# Supplementary Note: Sequence Variation in a Nanobody Against a DUF2007 Domain-Containing Protein

## The target and its site

The target is a DUF2007 domain-containing protein from Hyphomicrobiales, an order of bacteria; the sequence shown may be a single domain of it.

Target sequence: MEIIARVPDATLARSLIVALRAYGFHPEDAQDGGLPGITDPIFGRGVPIRVPEEEAEDCRVLAAELLKEMQAR

The binder is a nanobody of 119 residues, numbered sequentially along the chain.

Starting design: EVQLVESGGGLVQPGGSLRLSCAASGFKVRIYIISWVRQAPGKGLEWVSYIKGRDAEINYADSVKGRFTISRDNSKNTLYLQMNSLRAEDTASYYCARNRLLTGEYDVWGQGTLVTVSS

Co-folded model of the target and the binder:
């Protein structure tokens, strides 16, 4: 599993995961930010989005475009 | 630059077949929803088919089910529409279009390719 995005809140993370699954990717279920054992304060914030390594390159591209559409008004 | 270019249209008799191509550049077809949409002369747009995402989810309009087949060659970044058992009502300009990821609206269009089904 590889982290392909970090998002600022759990609602956005869940929405992103739903959209990624609709496009055929297999992200893990959303986790709240700050996993046990993660101590890096720069990277310990936000909800990490994880996918299998073989999906990561395309998934980063799609996730970036999805986030642009989700956050556009 | 994001671009879609259709080809393969022409004149064909009823019952005949054609294969349309849609070459994409500037994005990967395997990531997005790409649709075939047609417009008969003097009519509105009619959705025909789509292929979606990594697992290649496919759907067809009822009017073309069993006659048309959408496919995708990811290595050539190209979609195809195989049209069999063509009818006069299939006469239209055929466009490939990329759907917006969340709304399903079309955000990138090709120029279109004309298919005429006539005796």
């Amino acid at each position: 599993m590889e982290i392909i995005a970090r998002v600022p809140d759990a609602t956005l993370a869940r929405s992103l995961i739903v959209a990624l699954r609709a496009y055929g990717f297999h992200p893990e279920d959303a986790q709240d930010g700050g996993l046990p054992g993660i101590t890096d304060p720069i990277f310990g914030r936000g909800v990490p989005i994880r996918v299998p390594e073989e999906e990561a390159e395309d998934c980063r591209v799609l996730a970036a475009e999805l986030l642009k559409e989700m956050q556009a008004r | 630059e994001v671009q879609l270019v259709e080809s393969g249209g022409g004149l064909v008799q009823p019952g005949g077949s054609l294969r349309l191509s849609c070459a994409a550049s500037g994005f990967k077809v395997r990531i997005y929803i790409i649709s075939w949409v047609r417009q008969a002369p003097g009519k509105g747009l009619e959705w025909v088919s789509y292929i979606k995402g990594r697992d290649a989810e496919i759907n067809y309009a009822d009017s073309v089910k069993g006659r048309f087949t959408i496919s995708r060659d990811n290595s050539k970044n190209t979609l195809y529409l195989q049209m069999n058992s063509l009818r006069a009502e299939d006469t239209a300009s055929y466009y490939c279009a990329r759907n917006r990821l969340l709304t399903g609206e079309y955000d990138v269009w090709g120029q279109g390719t004309l298919v005429t089904v006539s005796s």

The site on the target combines two helical stretches with a short loop. Ala22 and Tyr23 end one helix and lead into Gly24 and Phe25. The other helix presents acidic residues (Glu54, Glu55, Glu57, Asp58, Glu65, Glu69) interspersed with greasy ones (Val61, Leu62, Leu66, Met70). In the starting design, CDR1 lies along Asp58 to Leu62, CDR2 covers Tyr23 to Phe25, and CDR3 reaches Leu62 to Met70. Structures and binding effects in this note are all computed; none is measured.

## CDR1 and CDR3 along the acidic helix

The R30Y + I31K variant's affinity probably sinks below that of the best design so far, which is the starting design. In CDR1, Arg30 forms a salt bridge with the target's Asp58, and Ile31 packs against the target's Asp58, Val61 and Leu62. The variant's model is too uncertain to show what replaces these contacts. A charged lysine probably suits the greasy Val61 and Leu62 less well than isoleucine does. The starting design is kept.

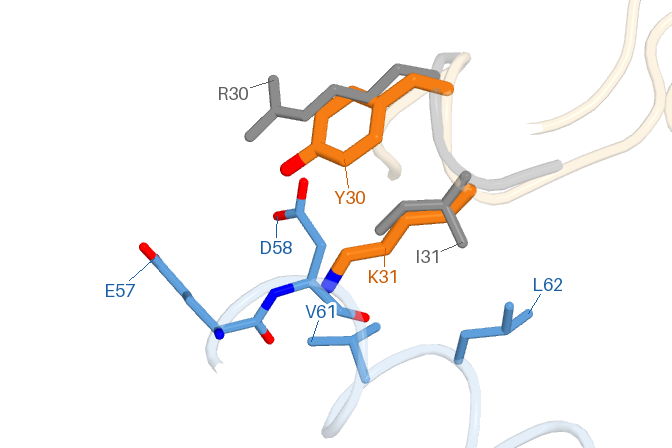
Close-up of R30Y and I31K, laid onto the earlier design's pose, with old side chains gray, new ones orange and the target's Glu57, Asp58, Val61 and Leu62 blue. Each close-up shows one of several predicted models, with close polar atoms joined by dashes; the text goes by what most predictions agree on, which may be fewer bonds.

The computed verdict on R30Y + L101Y is unchanged binding, near enough. Tyr30 replaces the salt bridge to the target's Asp58 with a hydrogen bond and packing. In CDR3, Leu101 packs on the target's Tyr23, Leu62, Glu65, Leu66 and Glu69; Tyr101 shifts toward Ala19, Ala22, Tyr23 and Leu66, and its backbone keeps a hydrogen bond to Tyr23 but not to Glu69. New contacts may offset lost ones, including Lys28's salt bridge with the target's Glu57. Neither mutation is carried forward.

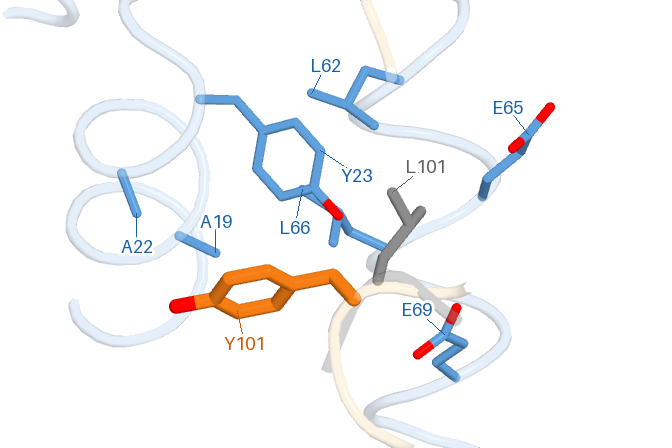
Close-up of L101Y with the target's Ala19, Ala22, Tyr23, Leu62, Glu65, Leu66 and Glu69.

K28H + R54V + L101W in the binder, when compared with the best design so far, produces looser predicted binding. Lys28 bridges the target's Glu57 and Asp58. Arg54, in CDR2, bridges Asp58, packs on Gly24, Phe25 and Glu55, and shares a backbone hydrogen bond with Tyr23. None of the three new side chains can be placed reliably. Valine offers neither charge nor polarity beside Glu55 and Asp58, which may contribute, but the three effects cannot be separated. The starting design stays.

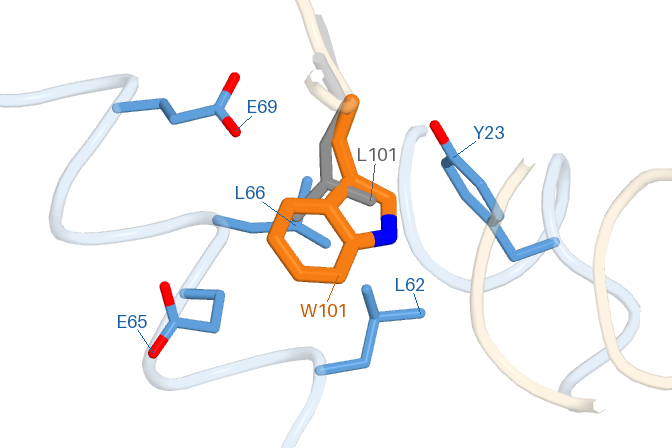
Close-up of L101W with the target's Tyr23, Leu62, Glu65, Leu66 and Glu69.

## The CDR2 turn and its neighbors

With R54T + E57P applied, binding to the target is presumably reduced. The binder's own Glu57 has no steady contact with the target, whereas Arg54 is a hub for Tyr23, Gly24, Phe25, Glu55 and Asp58. The variant's contacts cannot be read with confidence. Threonine is much smaller than arginine and probably covers less of this surface, though the proline may also matter. Neither mutation is retained.

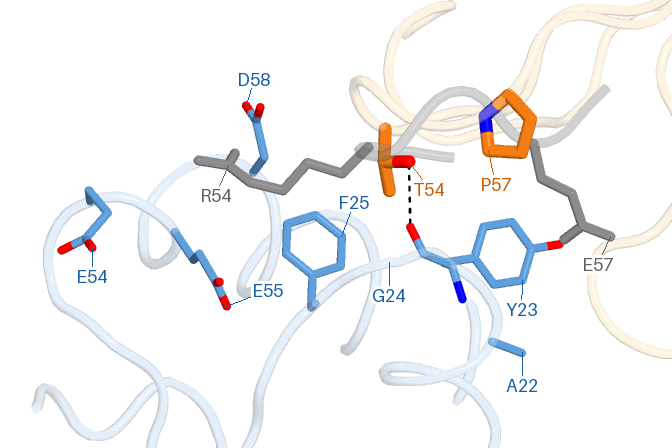
Close-up of R54T and E57P with the target's Ala22, Tyr23, Gly24, Phe25, Glu54, Glu55 and Asp58.

If G53E + L102M is introduced, the predicted verdict for binding will be impairment. Gly53, in CDR2, only grazes the target's Tyr23. Leu102, in CDR3, packs on the target's Leu66, Glu69 and Met70, with a backbone hydrogen bond to Glu69. The modelled placement of both replacements is unclear. Any side chain at position 53 adds bulk close to Tyr23, a possible cause that this pair cannot isolate. The starting design remains the reference.

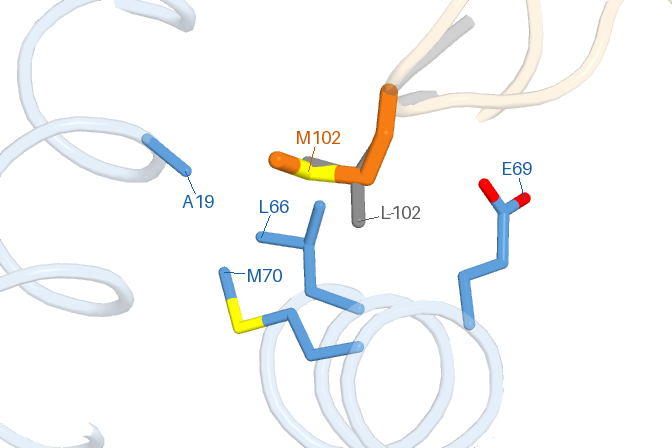
Close-up of L102M with the target's Ala19, Leu66, Glu69 and Met70.

The R30T + Y32L + D55E variant's affinity probably sinks below that of the best design so far. Tyr32, in CDR1, lies lightly against the target's Tyr23 and Glu65, while Asp55, in CDR2, packs on Gly24. The model gives no dependable view of the new contacts. Leucine lacks tyrosine's aromatic ring and polar group, which may weaken the fit near Glu65, but any of the three mutations could be responsible. All are set aside.

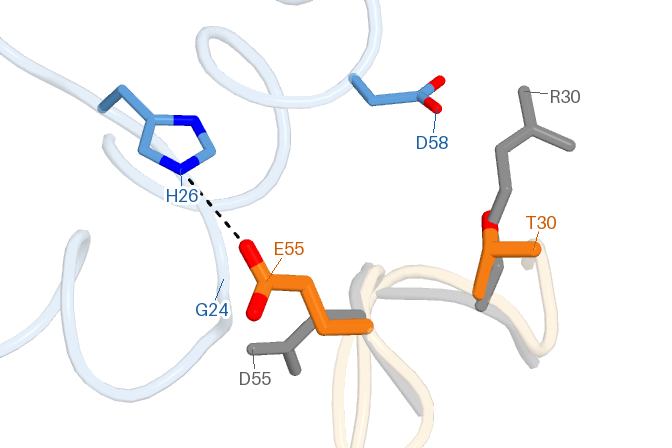
Close-up of R30T and D55E with the target's Gly24, His26 and Asp58.

The computed verdict on I31V + K52T + T103E is reduced binding. Ile31 covers the target's Asp58, Val61 and Leu62; Lys52, in CDR2, packs on Tyr23; Thr103, in CDR3, lies at the margin near Glu69. The replacements have no trustworthy modelled position. Glu103 would place a negative charge near the target's negative Glu69, a likely but unproven contributor. The starting design is unchanged.

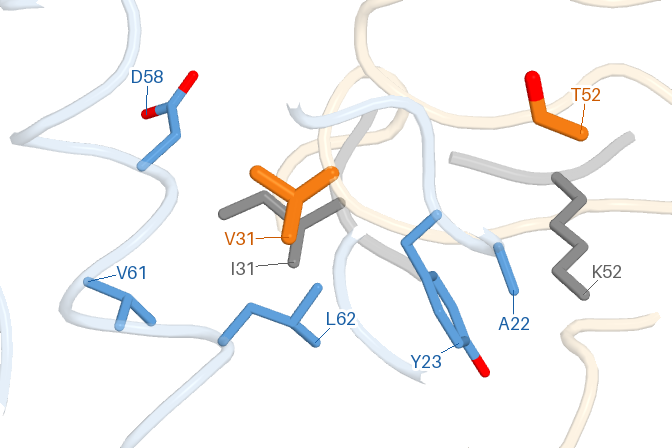
Close-up of I31V and K52T with the target's Ala22, Tyr23, Asp58, Val61 and Leu62.

Y32E + G53R in the binder, when compared with the best design so far, produces looser predicted binding. Both original residues touch the target only lightly, Tyr32 at Tyr23 and Glu65, Gly53 at Tyr23. Where the new side chains go remains unresolved. Glu32 probably meets repulsion from the target's Glu65, while Arg53 brings bulk where there was none. Neither is carried forward.

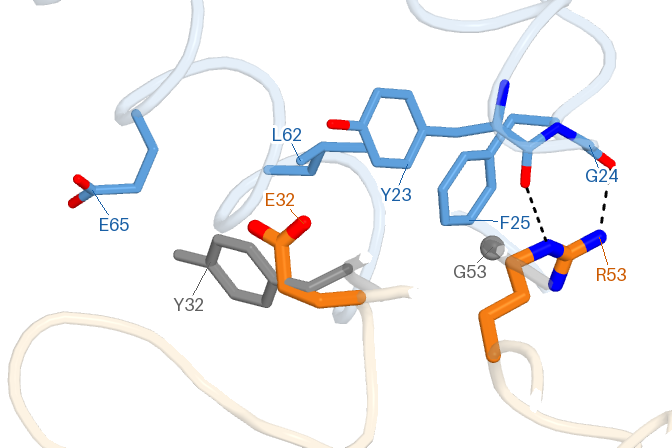
Close-up of Y32E and G53R with the target's Tyr23, Gly24, Phe25, Leu62 and Glu65.

With Y32F + R54H applied, binding to the target is presumably maintained at about the same level. Phe32 packs on the target's Glu65. His54 gives up the salt bridge to Asp58 and the packing on Gly24 and Glu55, but keeps the backbone hydrogen bond with Tyr23 and the contact with Phe25. Lys52 gains a hydrogen bond to Ala22's backbone. The retained contacts probably cushion the loss of charge pairing. The starting design still stands as the best so far.

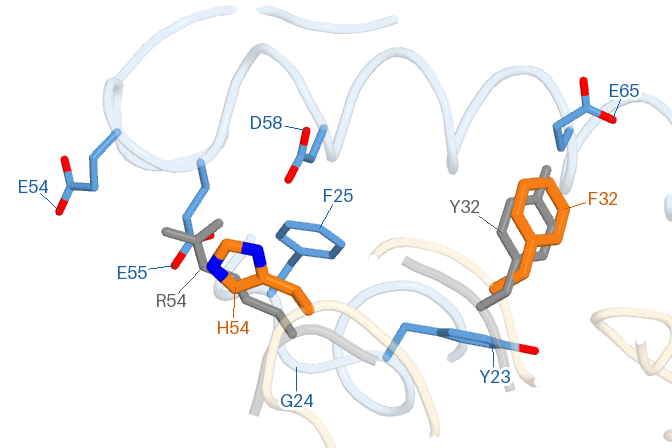
Close-up of Y32F and R54H with the target's Tyr23, Gly24, Phe25, Glu54, Glu55, Asp58 and Glu65.

## CDR3 position 101 and CDR1 position 33

If R100S + L101V is introduced, the predicted verdict for binding will be improvement. Position 100 touches the target lightly before and after. Val101 leaves the target's Leu62, Glu65, Leu66 and Glu69 for Ala19 and Ala22, while keeping Tyr23 and a backbone hydrogen bond to it. Tyr32 gains Leu62, and Lys52 a hydrogen bond to Ala22's backbone; Lys28's salt bridge with Glu57 and Leu102's backbone hydrogen bond to Glu69 disappear. These mixed changes do not clearly explain the gain. Both mutations are carried forward.

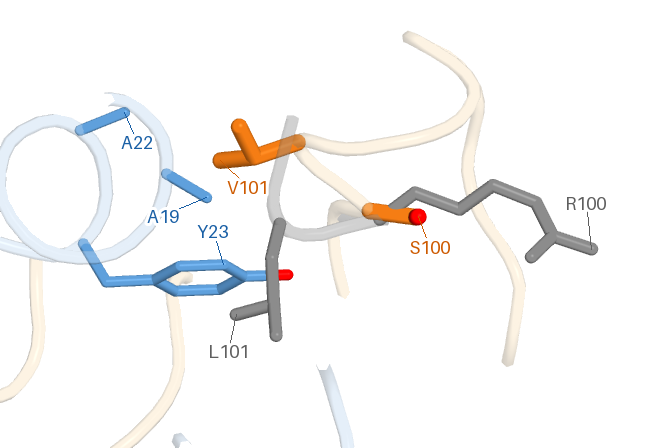
Close-up of R100S and L101V, with the old binder laid onto the new pose, and the target's Ala19, Ala22 and Tyr23.

The K28P + I33E + D55N variant's affinity probably sinks below that of the best design so far. Lys28 now only brushes the target's Glu57 and Asp58, and Pro28 has no steady contact there. Glu33 still packs on Tyr23, as Ile33 does, and Asn55 still packs on Gly24. Val101 moves to Leu62 and Leu66, losing Ala19, Ala22 and its backbone hydrogen bond to Tyr23. Removing a positive charge from this acidic region may hurt. The three mutations are dropped, leaving Ser100 and Val101 in place.

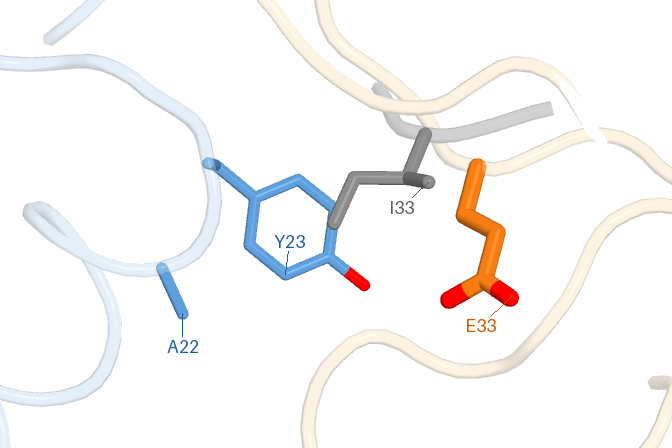
Close-up of I33E with the target's Ala22 and Tyr23.

The computed verdict on R30H + I31K + L102V is strongly reduced binding. Arg30 contacts the target's Asp58, Ile31 packs on Asp58, Val61 and Leu62, and Leu102 on Leu66, Glu69 and Met70. The variant offers no secure picture of its contacts. As before, a charged Lys31 probably fits poorly against greasy Val61 and Leu62, though the other two changes cannot be excluded. The best design so far is retained.

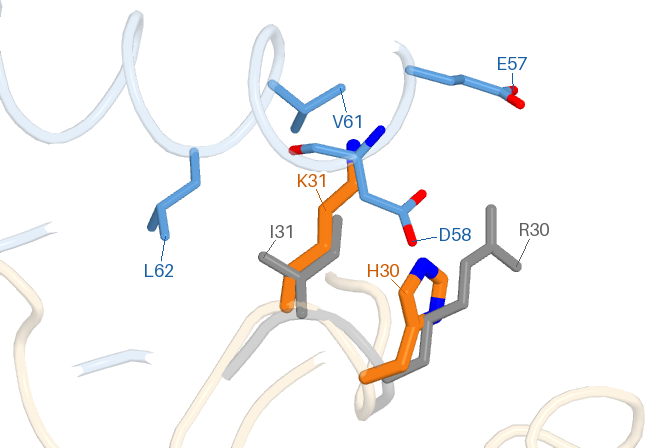
Close-up of R30H and I31K, laid onto the earlier design's pose, with the target's Glu57, Asp58, Val61 and Leu62.

I33M + D55N in the binder, when compared with the best design so far, produces much tighter predicted binding. Met33 still packs on the target's Tyr23, and Asn55 on Gly24. Elsewhere, Lys28 regains its salt bridge with Glu57, and Val101 exchanges Ala19 and Ala22 for Leu62 and Glu65, while Tyr32 loses Leu62. Asn55 also removes a negative charge near an acidic surface, which may help, but the pair does not show which mutation matters more. Both are carried forward.

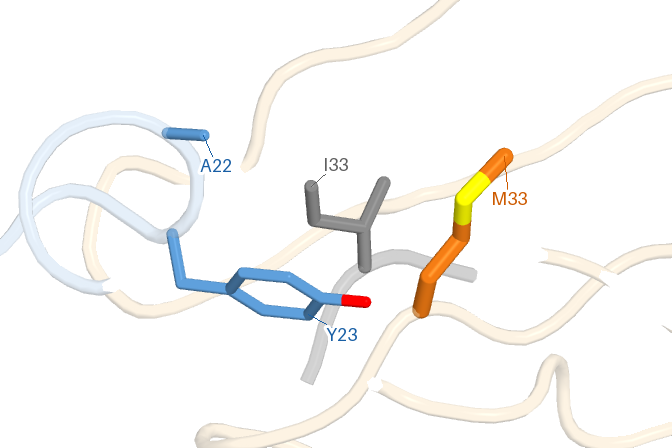
Close-up of I33M with the target's Ala22 and Tyr23.

## The Asp58 edge and the Leu62 to Glu69 face

With R30H + M33V applied, binding to the target is presumably reduced by a large margin. Arg30 pairs with the target's Asp58, and Met33 packs on Tyr23. The model cannot settle the replacements' contacts. Valine is smaller than methionine and may cover Tyr23 less fully, but His30 changes at the same time. Met33 and Arg30 remain.

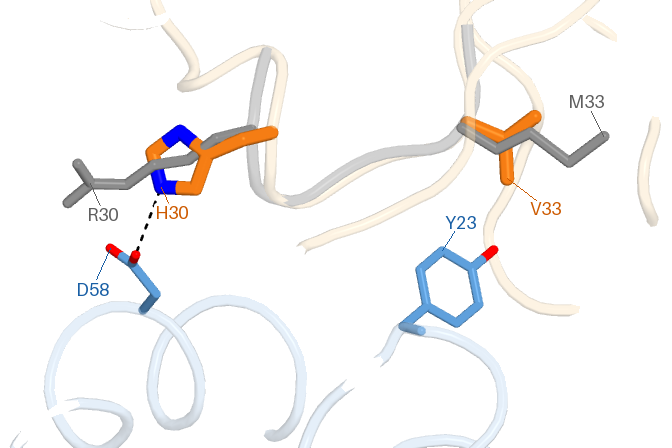
Close-up of R30H and M33V with the target's Tyr23 and Asp58.

If G53Q + R54G + L102Y is introduced, the predicted verdict for binding will be severe impairment. Gly53 skims the target's Tyr23, Arg54 engages Tyr23 to Phe25, Glu55 and Asp58, and Leu102 packs on Glu69 and Met70. The new contacts are not defined. Gly54 has no side chain with which to replace arginine's broad contacts, a probable but not isolated cause. All three mutations are discarded.

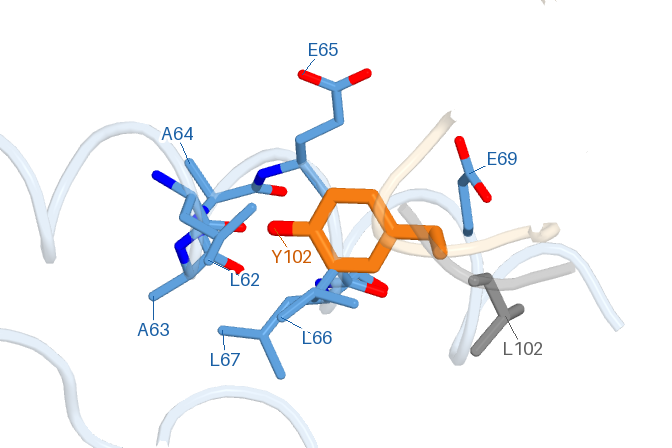
Close-up of L102Y, laid onto the earlier design's pose, with the target's Leu62, Ala63, Ala64, Glu65, Leu66, Leu67 and Glu69.

The K28T + N55P + V101P variant's affinity probably sinks far below that of the best design so far. Lys28 bridges the target's Glu57 and Asp58, Asn55 packs on Gly24, and Val101 on Leu62, Glu65 and Leu66. No reliable contacts emerge for the variant. Uncharged Thr28 cannot form lysine's salt bridges, which may contribute alongside two rigid prolines. The previous residues stay.

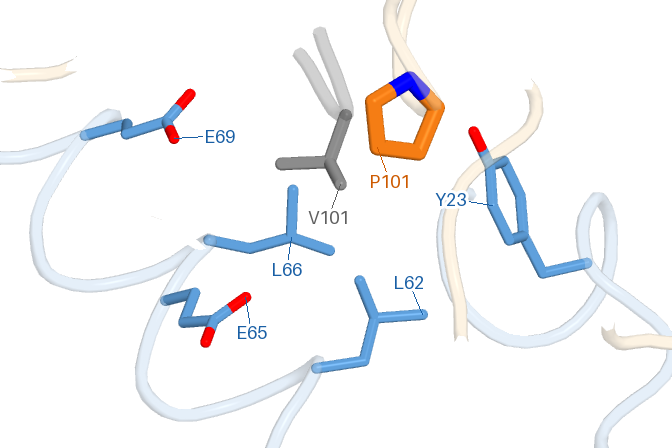
Close-up of V101P with the target's Tyr23, Leu62, Glu65, Leu66 and Glu69.

The computed verdict on R98H + V101R is greatly reduced binding. Arg98, in CDR3, sits lightly by the target's Glu65, and Val101 packs on Leu62, Glu65 and Leu66. The positions of both new side chains remain uncertain. A large, charged Arg101 probably suits Leu62 and Leu66 less than compact, greasy valine does, although His98 may share the blame. Neither mutation is kept.

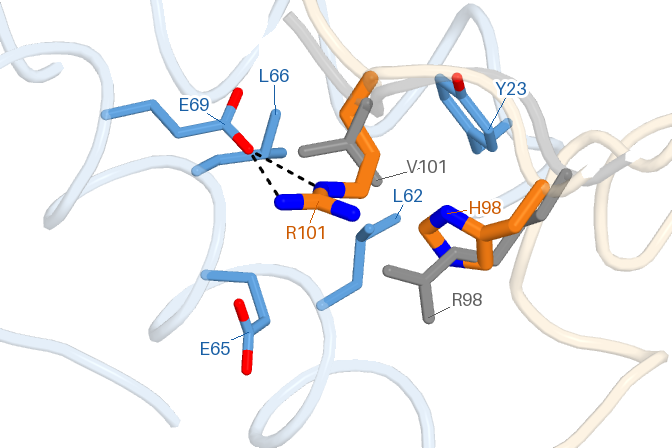
Close-up of R98H and V101R with the target's Tyr23, Leu62, Glu65, Leu66 and Glu69.

R30Q + E105D + D107A in the binder, when compared with the best design so far, produces tighter predicted binding. Gln30 only touches the target's Asp58, where Arg30 forms a salt bridge. Positions 105 and 107, in CDR3, have no steady target contact before or after. Leu102 gains a backbone hydrogen bond to Glu69, while Met33 loses its packing on Tyr23. The contacts do not account for the gain convincingly. All three mutations are carried forward.

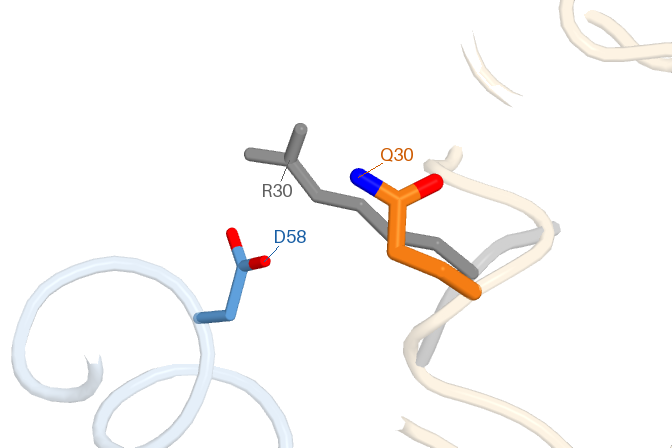
Close-up of R30Q with the target's Asp58.

## The final design

This last variant is the overall best, with predicted binding far better than that of the starting design. It carries R30Q, I33M, D55N, R100S, L101V, E105D and D107A.

Final design: EVQLVESGGGLVQPGGSLRLSCAASGFKVQIYMISWVRQAPGKGLEWVSYIKGRNAEINYADSVKGRFTISRDNSKNTLYLQMNSLRAEDTASYYCARNSVLTGDYAVWGQGTLVTVSS

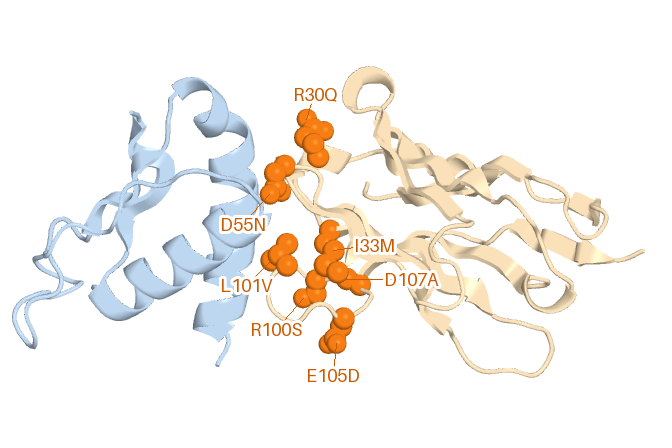
The whole final complex, with the target pale blue, the binder pale orange and side chains that differ from the starting design as orange spheres.

## What this target wants from a binder

The predictions favor a greasy center framed by polar and positively charged contacts. Ile31 against the target's Val61 and Leu62, and Leu102 against Glu69 and Met70, are best kept: every variant replacing either is predicted to be worse, though always with other changes present. Position 101 favors a compact, greasy valine; tyrosine is tolerated in one pair, while tryptophan, proline and arginine appear only in losing combinations.

Lys28 suits the acidic Glu57 and Asp58, and its replacements all occur in losing variants. At position 30, a salt bridge to Asp58 seems dispensable, since glutamine and tyrosine both occur in variants that hold or gain. Arg54 is a sound choice beside Tyr23 to Phe25; histidine is tolerated in one pair, but valine, threonine and glycine are not favored.

Position 32 favors an aromatic ring near Glu65, and position 33 methionine near Tyr23. Gly53 is best left without a side chain, and Asn55 works well against Gly24. The main things to avoid are added negative charge facing the acidic helix, charge pressed against Val61 and Leu62, and bulk at position 53. Because the mutations were tried in groups, these remain leanings for single positions, not settled rules.